# Minibinder variants against the aminomethyltransferase folate-binding domain-containing protein from Cyanophyceae

Target sequence: MTALEDNKFETYTLGAATFDLSGLPKEYYTLVDGSKSIIWVQPIFQSLGLKSLLAASLPVENFTHAVIHGSDYTAIVIKQQGNYLALLIDPKSKILSEKFLSWAQSFDATSLRNNPKFQVI

Starting binder, the first baseline: LPELKMDPFVKSLTFKSADGKNIFEFEVKKDGTLTLVKAIINGVELPVKQKLYVENGKIIFLPEQ

Structure prediction before any mutation:
């Protein structure tokens, strides 16, 4: 079921962060019973700076998303209307797909304030 | 001449456009240095490995050889 798949996509999300369109961080969401570390946010900020340099340097369309592969995580950075959304996922989950990206494009991170798995930092 | 650096926790980055015609892949070395290892621009793959520099707020690509 498509609606059930969308719920599973949120279930595989281990963290989230929002950034304004200038790349400044706004809010962070971490799992209540997991790591409170936000060390993964710094590379996302750097990637937005790199994206800005690429867009200024090349006559190509703006990129819609970035995938960042770390040792222990994968982060997906997506441009939404009015902000950037970064989602932290387990690289072994194999959840990253065109369907996941489509879901993430419209995902409202503020809904995580009502999800008992998450806390705002 | 300043090289772009990234947090060495990152191993690689990929940037993609919605239509898949613009793709940039970077590898990050242990010292944080970025290397452009794949570039597709408007559907055309560029074949060379390149190192990134910043000059006057723009990226300059030079062969890493």
């Amino acid at each position: 079921m498509t609606a059930l798949e969308d719920n599973k996509f949120e279930t595989y999300t281990l963290g989230a962060a929002t950034f304004d369109l200038s790349g400044l961080p706004k809010e962070y969401y971490t799992l209540v019973d997991g790591s409170k570390s936000i060390i993964w946010v710094q590379p996302i900020f750097q990637s937005l700076g790199l994206k800005s340099l690429l867009a200024a340097s090349l006559p190509v369309e703006n990129f819609t998303h970035a995938v960042i592969h770390g040792s222990d995580y994968t982060a997906i950075v997506i441009k939404q209307q009015g902000n950037y959304l970064a989602l932290l996922i387990d690289p072994k989950s194999k959840i990253l797909s065109e369907k996941f990206l489509s879901w993430a494009q419209s995902f409202d991170a503020t809904s995580l304030r009502n999800n008992p798995k998450f806390q705002v930092i | 001449l300043p090289e772009l650096k990234m947090d060495p926790f990152v191993k690689s980055l990929t940037f993609k456009s919605a239509d898949g015609k613009n793709i940039f892949e970077f590898e990050v070395k242990k010292d944080g240095t970025l290397t452009l290892v794949k570039a597709i621009i408007n559907g055309v793959e560029l074949p060379v490995k390149q190192k990134l520099y910043v000059e006057n707020g723009k990226i300059i690509f030079l062969p890493e050889q």

None of these binders was made or tested; all structures and binding outcomes are predictions.

## Mutant 1

With p.Phe26Leu + p.Leu52Ile on the binder, predicted affinity matches the baseline. In binder strand 2, Phe26 rests against target Leu50 and Leu54, whereas the smaller leucine reaches only Leu50. Position 52, in strand 4, gives up a marginal touch on target Leu50. Trimming this hydrophobic packing appears tolerable, but neither edit is kept.

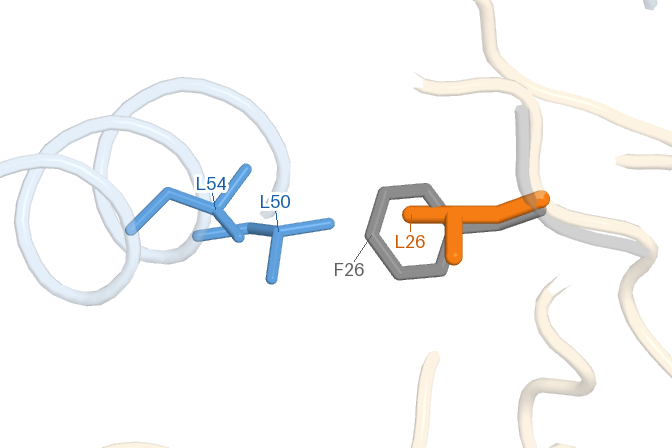
The p.Phe26Leu edit, old side chain gray and new orange, with target Leu50 and Leu54 in blue. Dashes in these pictures mark polar contacts in a single prediction; the description keeps to bonds found in a majority of the models.

## Mutant 2

So, p.Phe24Tyr versus the baseline: they are predicted to bind about the same. This strand 2 ring lies against target Leu54, Leu58 and Phe63. With a hydroxyl added, it trades Leu54 for Val60, which binder Asn22 stops touching. The patch seems to accept either ring, and Phe24 stays.

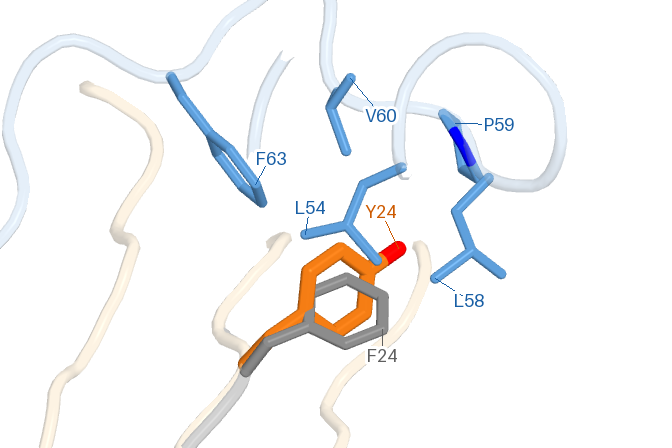
The p.Phe24Tyr edit with target Leu54, Leu58, Val60 and Phe63.

## Mutant 3

Once p.Phe9Asp is introduced, binding is expected to increase relative to the baseline. The loop phenylalanine only grazes target Gly70, Ser71 and Tyr73. Aspartate hydrogen-bonds to target Ser71 through its side chain, and their backbones bond as well. A short hydrogen-bond acceptor probably suits this polar spot better than a large ring. Asp9 is carried forward.

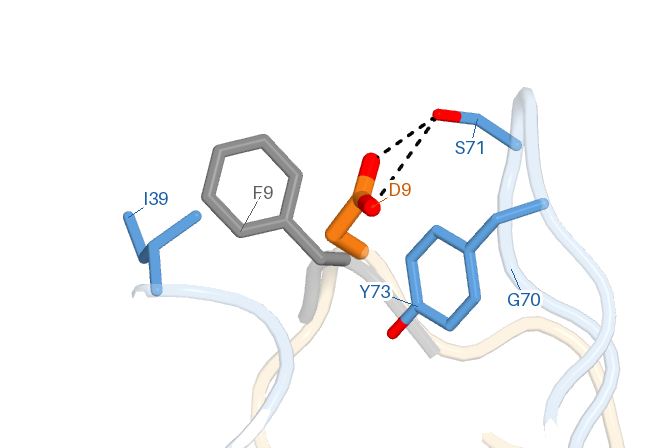
The p.Phe9Asp edit with target Gly70, Ser71 and Tyr73.

## Mutant 4

With p.Leu4Tyr on the binder, predicted affinity rises above the baseline. Leucine in this loop contacts target Leu53. Tyrosine also covers target Leu50 and hydrogen-bonds to the backbone of Gln46. Its longer reach across the helix plausibly helps, though the added packing and the hydrogen bond cannot be weighed separately. Tyr4 joins the baseline.

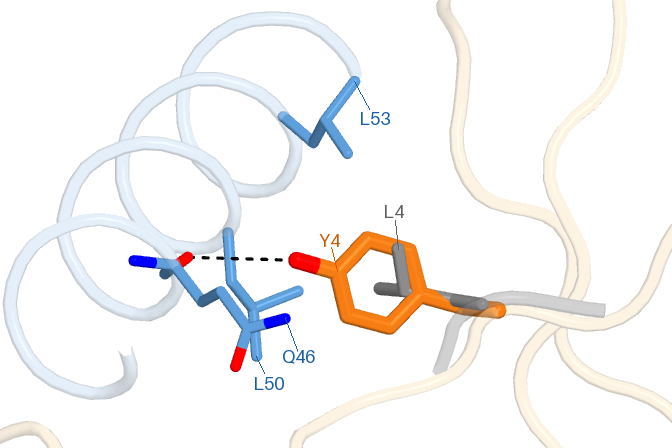
The p.Leu4Tyr edit with target Gln46, Leu50 and Leu53.

## Mutant 5

So, p.Met6Asn + p.Val10Leu + p.Lys16Thr versus the baseline: the mutant is predicted to bind far more weakly. In the binder loop, Asn6 loses methionine's packing against target Pro43 and Gln46, and Leu10 keeps Pro43 but loses Ile68. Nearby, binder Tyr4 leaves target Leu50 and Leu53, and new contacts from binder Pro2 and Glu3 apparently do not compensate.

Thr16 preserves lysine's contacts in strand 1. The disturbed loop is therefore the likelier cause, although no single edit can be blamed. All three are dropped.

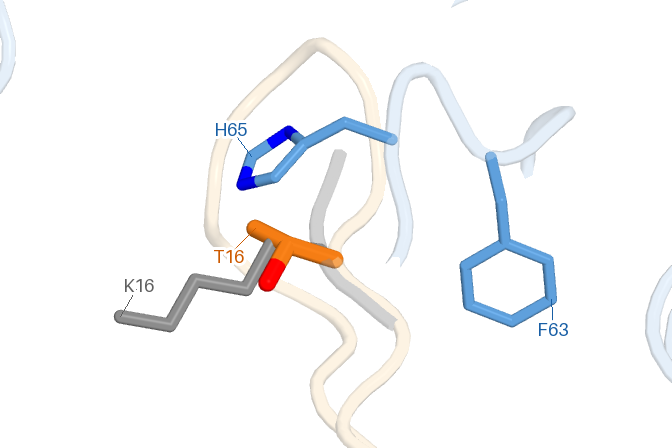
The p.Lys16Thr edit with target Phe63 and His65.

## Mutant 6

Once p.Phe24Tyr is tried on the updated baseline, binding is expected to stay level. The ring keeps target Leu58 and Phe63 but releases Leu54 and Val60. Binder Phe61 picks up target Leu54, suggesting that neighbors can take over some of this packing. Phe24 again stays.

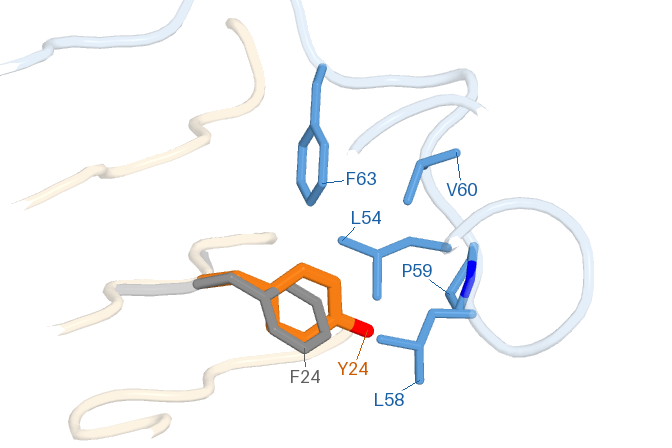
The p.Phe24Tyr edit among target Leu54, Leu58, Val60 and Phe63.

## Mutant 7

With p.Asp9Phe on the binder, predicted affinity falls below the baseline. The reversion removes the side-chain and backbone hydrogen bonds to target Ser71, leaving a ring that merely brushes Gly70 and Ser71. This mirrors mutant 3 and supports the value of that polar pairing. Asp9 is retained.

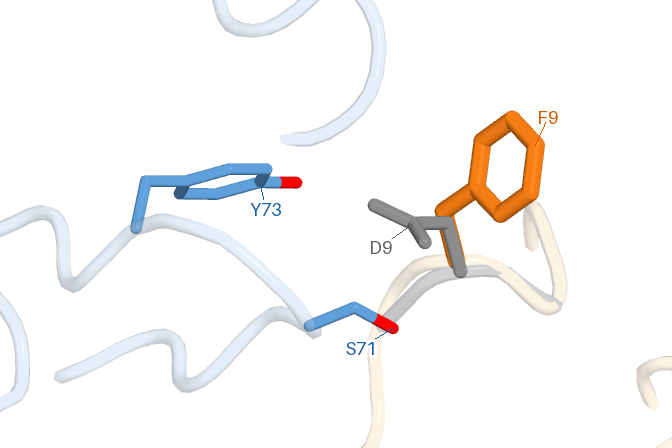
The p.Asp9Phe edit with target Ser71 and Tyr73.

## Mutant 8

So, p.Leu13Val versus the baseline: modelled binding is about the same. Leu13, in binder strand 1, spans target Ser47 in the helix and Ile68 in the strand. The shorter valine holds only Ile68, so the serine contact seems to matter little. The edit is not kept.

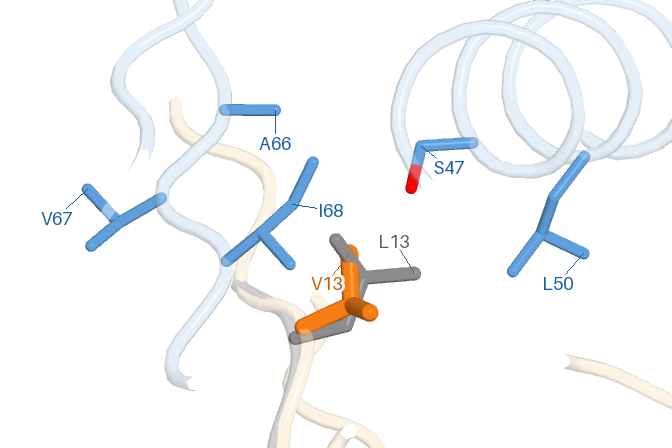
The p.Leu13Val edit with target Ser47, Ala66 and Ile68.

## Mutant 9

Once p.Asn22Val + p.Phe24Val is introduced, binding is expected to stay level with the baseline. Both strand 2 valines touch only target Phe63, giving up Val60 and, at position 24, Leu54 and Leu58 as well. A large aromatic side chain appears unnecessary here. The baseline is unchanged.

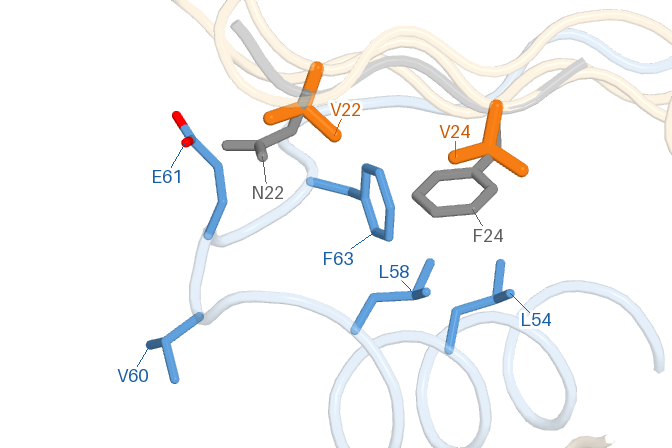
The p.Asn22Val + p.Phe24Val edits with target Leu54, Leu58, Val60 and Phe63.

## Mutant 10

With p.Phe15Thr + p.Lys16Asn on the binder, predicted affinity matches the baseline. In strand 1, Phe15 nestles among target Ser47, Leu50, Lys51, Leu54, Phe63 and Ala66, a pocket that threonine hardly reaches. Binder Asn16 keeps the backbone pairing with target Thr64 and His65 and adds hydrogen bonding to His65.

The polar gain may offset the lost packing, but the pair cannot show whether Phe15 is dispensable alone. Neither edit is kept.

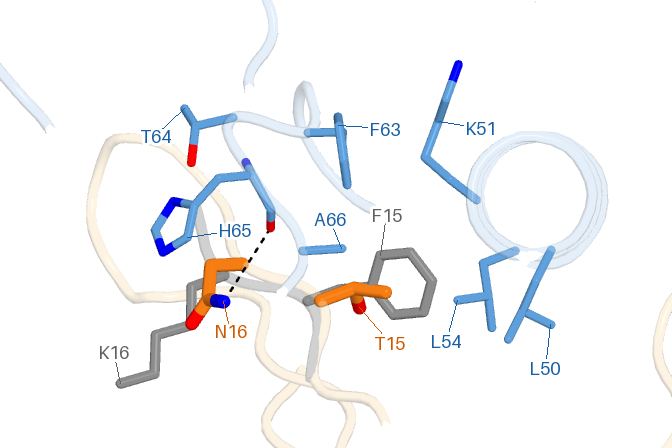
The p.Phe15Thr + p.Lys16Asn edits with target Leu50, Leu54, Phe63, Thr64 and His65.

## Mutant 11

So, p.Lys11Val versus the baseline: they are predicted to bind about equally. Valine loses contact with target Ser71 but retains Gly70 and the backbone hydrogen bond to His69. Strand 1 pairs with the target through main-chain atoms, which probably explains the tolerance. Lys11 stays.

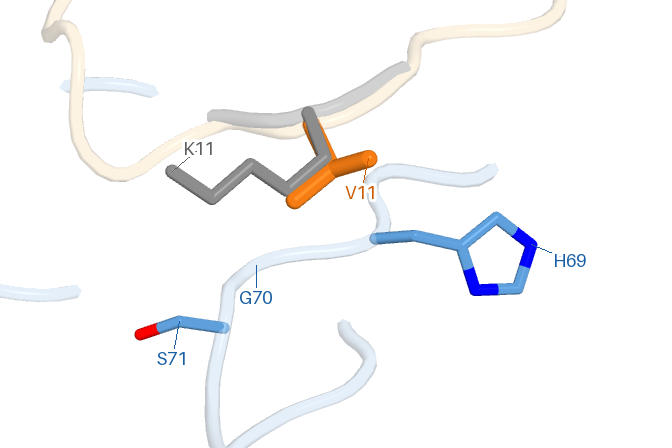
The p.Lys11Val edit with target His69, Gly70 and Ser71.

## Mutant 12

Once p.Phe24Asp + p.Asn42Asp is introduced, binding is expected to remain at the baseline level. Asp24 exchanges hydrophobic packing for a salt bridge to target Lys51, while sitting near the like-charged Glu61. In a binder loop, Asp42 loses the hydrogen bond to the backbone of target Pro59. Binder Phe61 now covers target Leu54 and Leu58, so gains and losses may cancel. Both edits are set aside.

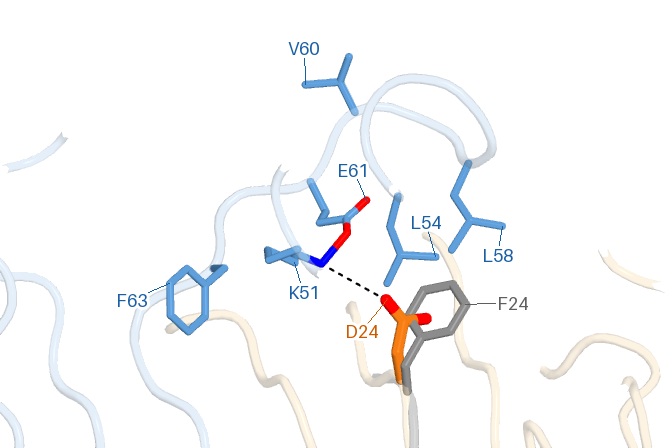
The p.Phe24Asp edit with target Lys51, Leu54, Glu61 and Phe63.

## Mutant 13

With p.Asn22Val alone on the binder, computed affinity is level with the baseline. Valine lies against target Val60 and Phe63 as asparagine does, which may be all this position requires. Binder Asn42 loses its hydrogen bond to target Pro59 at no evident cost. Asn22 remains.

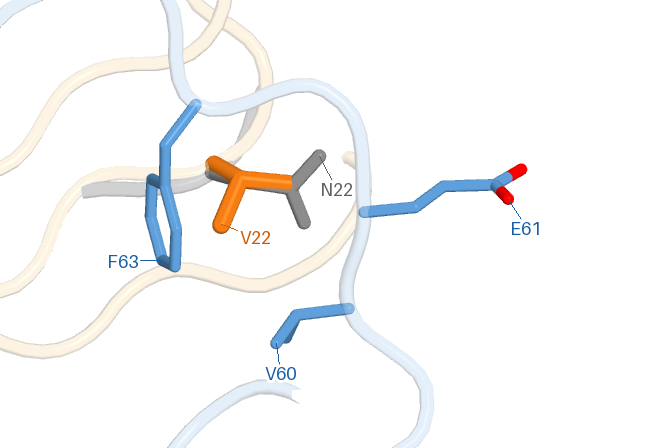
The p.Asn22Val edit with target Val60, Glu61 and Phe63.

## Mutant 14

So, p.Asp9Tyr versus the baseline: the mutant is predicted to bind more weakly. Tyrosine leans on target Tyr73 but forfeits the hydrogen bonds to Ser71. Both aromatic residues tried here fall short of aspartate, suggesting that ring contact is a poor substitute for those bonds. Asp9 stays.

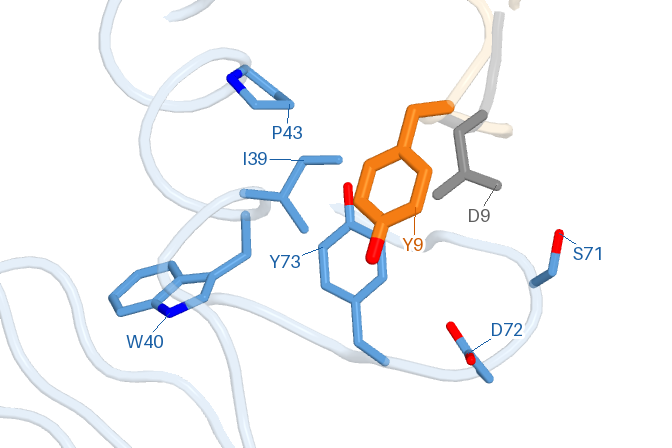
The p.Asp9Tyr edit with target Pro43, Ser71 and Tyr73.

## Mutant 15

With p.Gly20Lys + p.Phe24Leu on the binder, predicted affinity increases over the baseline. The loop glycine has no lasting target contact, whereas lysine reaches target Glu98 to form a salt bridge. Leu24 keeps target Leu54 and Phe63 but releases Leu58 and Val60. Meanwhile, binder Phe61 gains target Leu54 and Leu58, and binder Ile59 gains target Leu50.

Given the tolerance at position 24, the charge pair is an attractive explanation, but neither edit is tested alone. Both are carried forward.

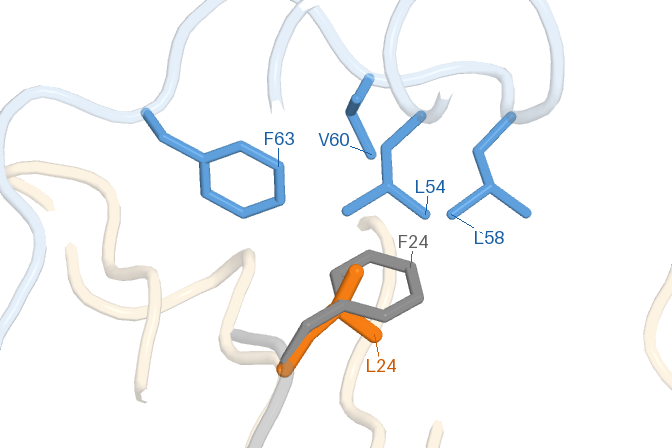
The p.Phe24Leu edit with target Leu54, Leu58, Val60 and Phe63.

## Mutant 16

So, p.Tyr4Phe + p.Leu13Ile + p.Gly57Ser versus the baseline: the mutant is predicted to bind more tightly. Phe4 still covers target Leu50 and Leu53, without the hydrogen bond to Gln46. Ile13 retains target Ser47 and Ile68, and loop residue Ser57, like glycine, only skims target Leu53 and Ala56. These contacts do not explain the gain. All three edits enter the baseline.

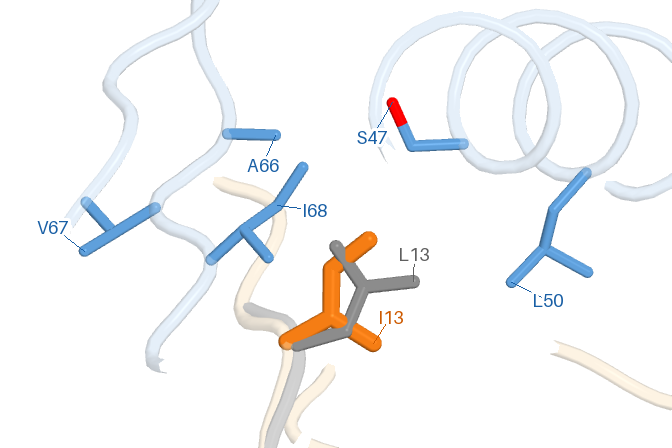
The p.Leu13Ile edit with target Ser47, Ala66 and Ile68.

## Mutant 17

Once p.Phe4Tyr + p.Ser12Met + p.Val54Arg is introduced, binding is expected to decrease relative to the baseline. Tyr4 keeps target Leu50 and Leu53 without regaining its hydrogen bond. Met12, in strand 1, adds packing against target His69, and Arg54, in strand 4, contacts target Leu53 more fully than valine does.

However, binder Met6 loses target Pro43, and binder Lys58 loses target Ala56. Those losses, or a charge placed beside a hydrophobic residue, might be responsible, but the cause is not isolated. The edits are dropped.

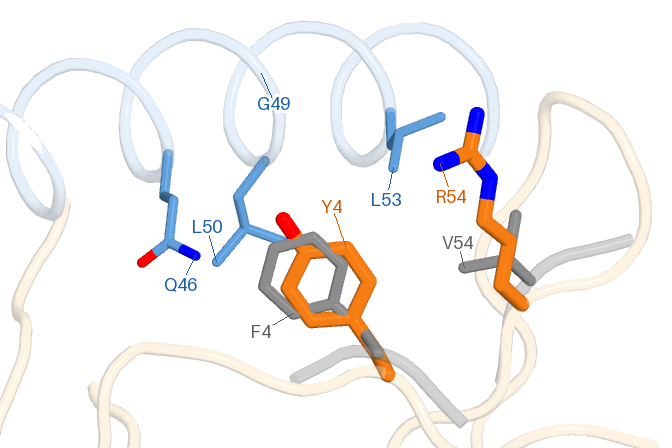
The p.Phe4Tyr + p.Val54Arg edits with target Gln46, Leu50 and Leu53.

## Mutant 18

With p.Lys20His on the binder, predicted affinity matches the baseline. A hydrogen bond replaces the salt bridge to target Glu98, and binder Ile59 loses target Leu50. A polar partner for the glutamate may suffice without a full positive charge. Lys20 is retained.

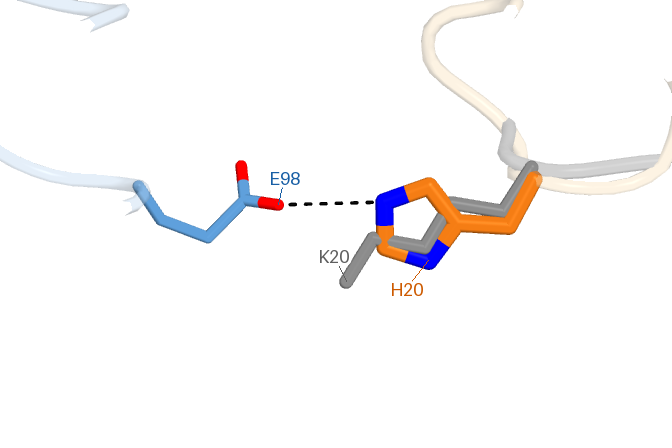
The p.Lys20His edit with target Glu98.

## What the predictions favor

The best design overall: LPEFKMDPDVKSITFKSADKKNILEFEVKKDGTLTLVKAIINGVELPVKQKLYVENSKIIFLPEQ

It carries p.Leu4Phe + p.Phe9Asp + p.Leu13Ile + p.Gly20Lys + p.Phe24Leu + p.Gly57Ser. It is predicted to bind far better than the start, with a confidently modelled interface.

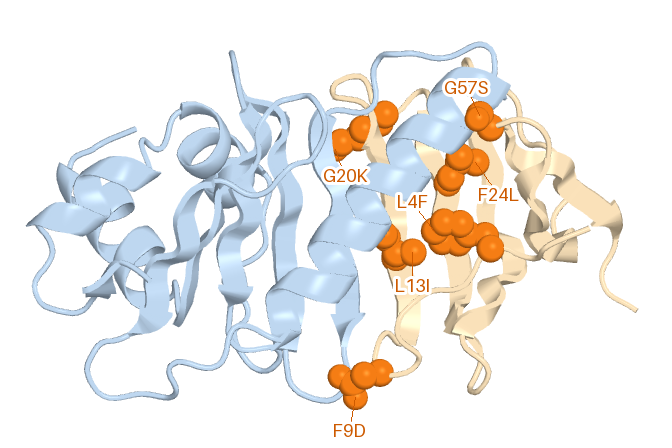
The final complex, target pale blue and binder pale orange, with side chains that differ from the start as orange spheres.

The predictions favor a binder whose first strand pairs with the target's strand from Thr64 to His69, through the backbones of binder residues 11, 12, 14 and 16. Hydrophobic side chains lie alongside: an aromatic ring at binder position 4, together with Phe15 and Ile59, covers the target helix around Leu50, Leu53 and Leu54. Binder Met6, Val10 and Ile13 cover the surface around target Pro43 and Ile68.

The loops at either end of that binder strand favor polar partners. The clearest case is aspartate at position 9, facing target Ser71. Lysine or histidine at position 20, facing target Glu98, is a less certain contributor. Binder positions 11, 13, 22 and especially 24 tolerate different side chains.

The predictions argue against aromatic residues at binder position 9 and against the combined edits of mutants 5 and 17, both of which loosen the contact between binder position 6 and target Pro43.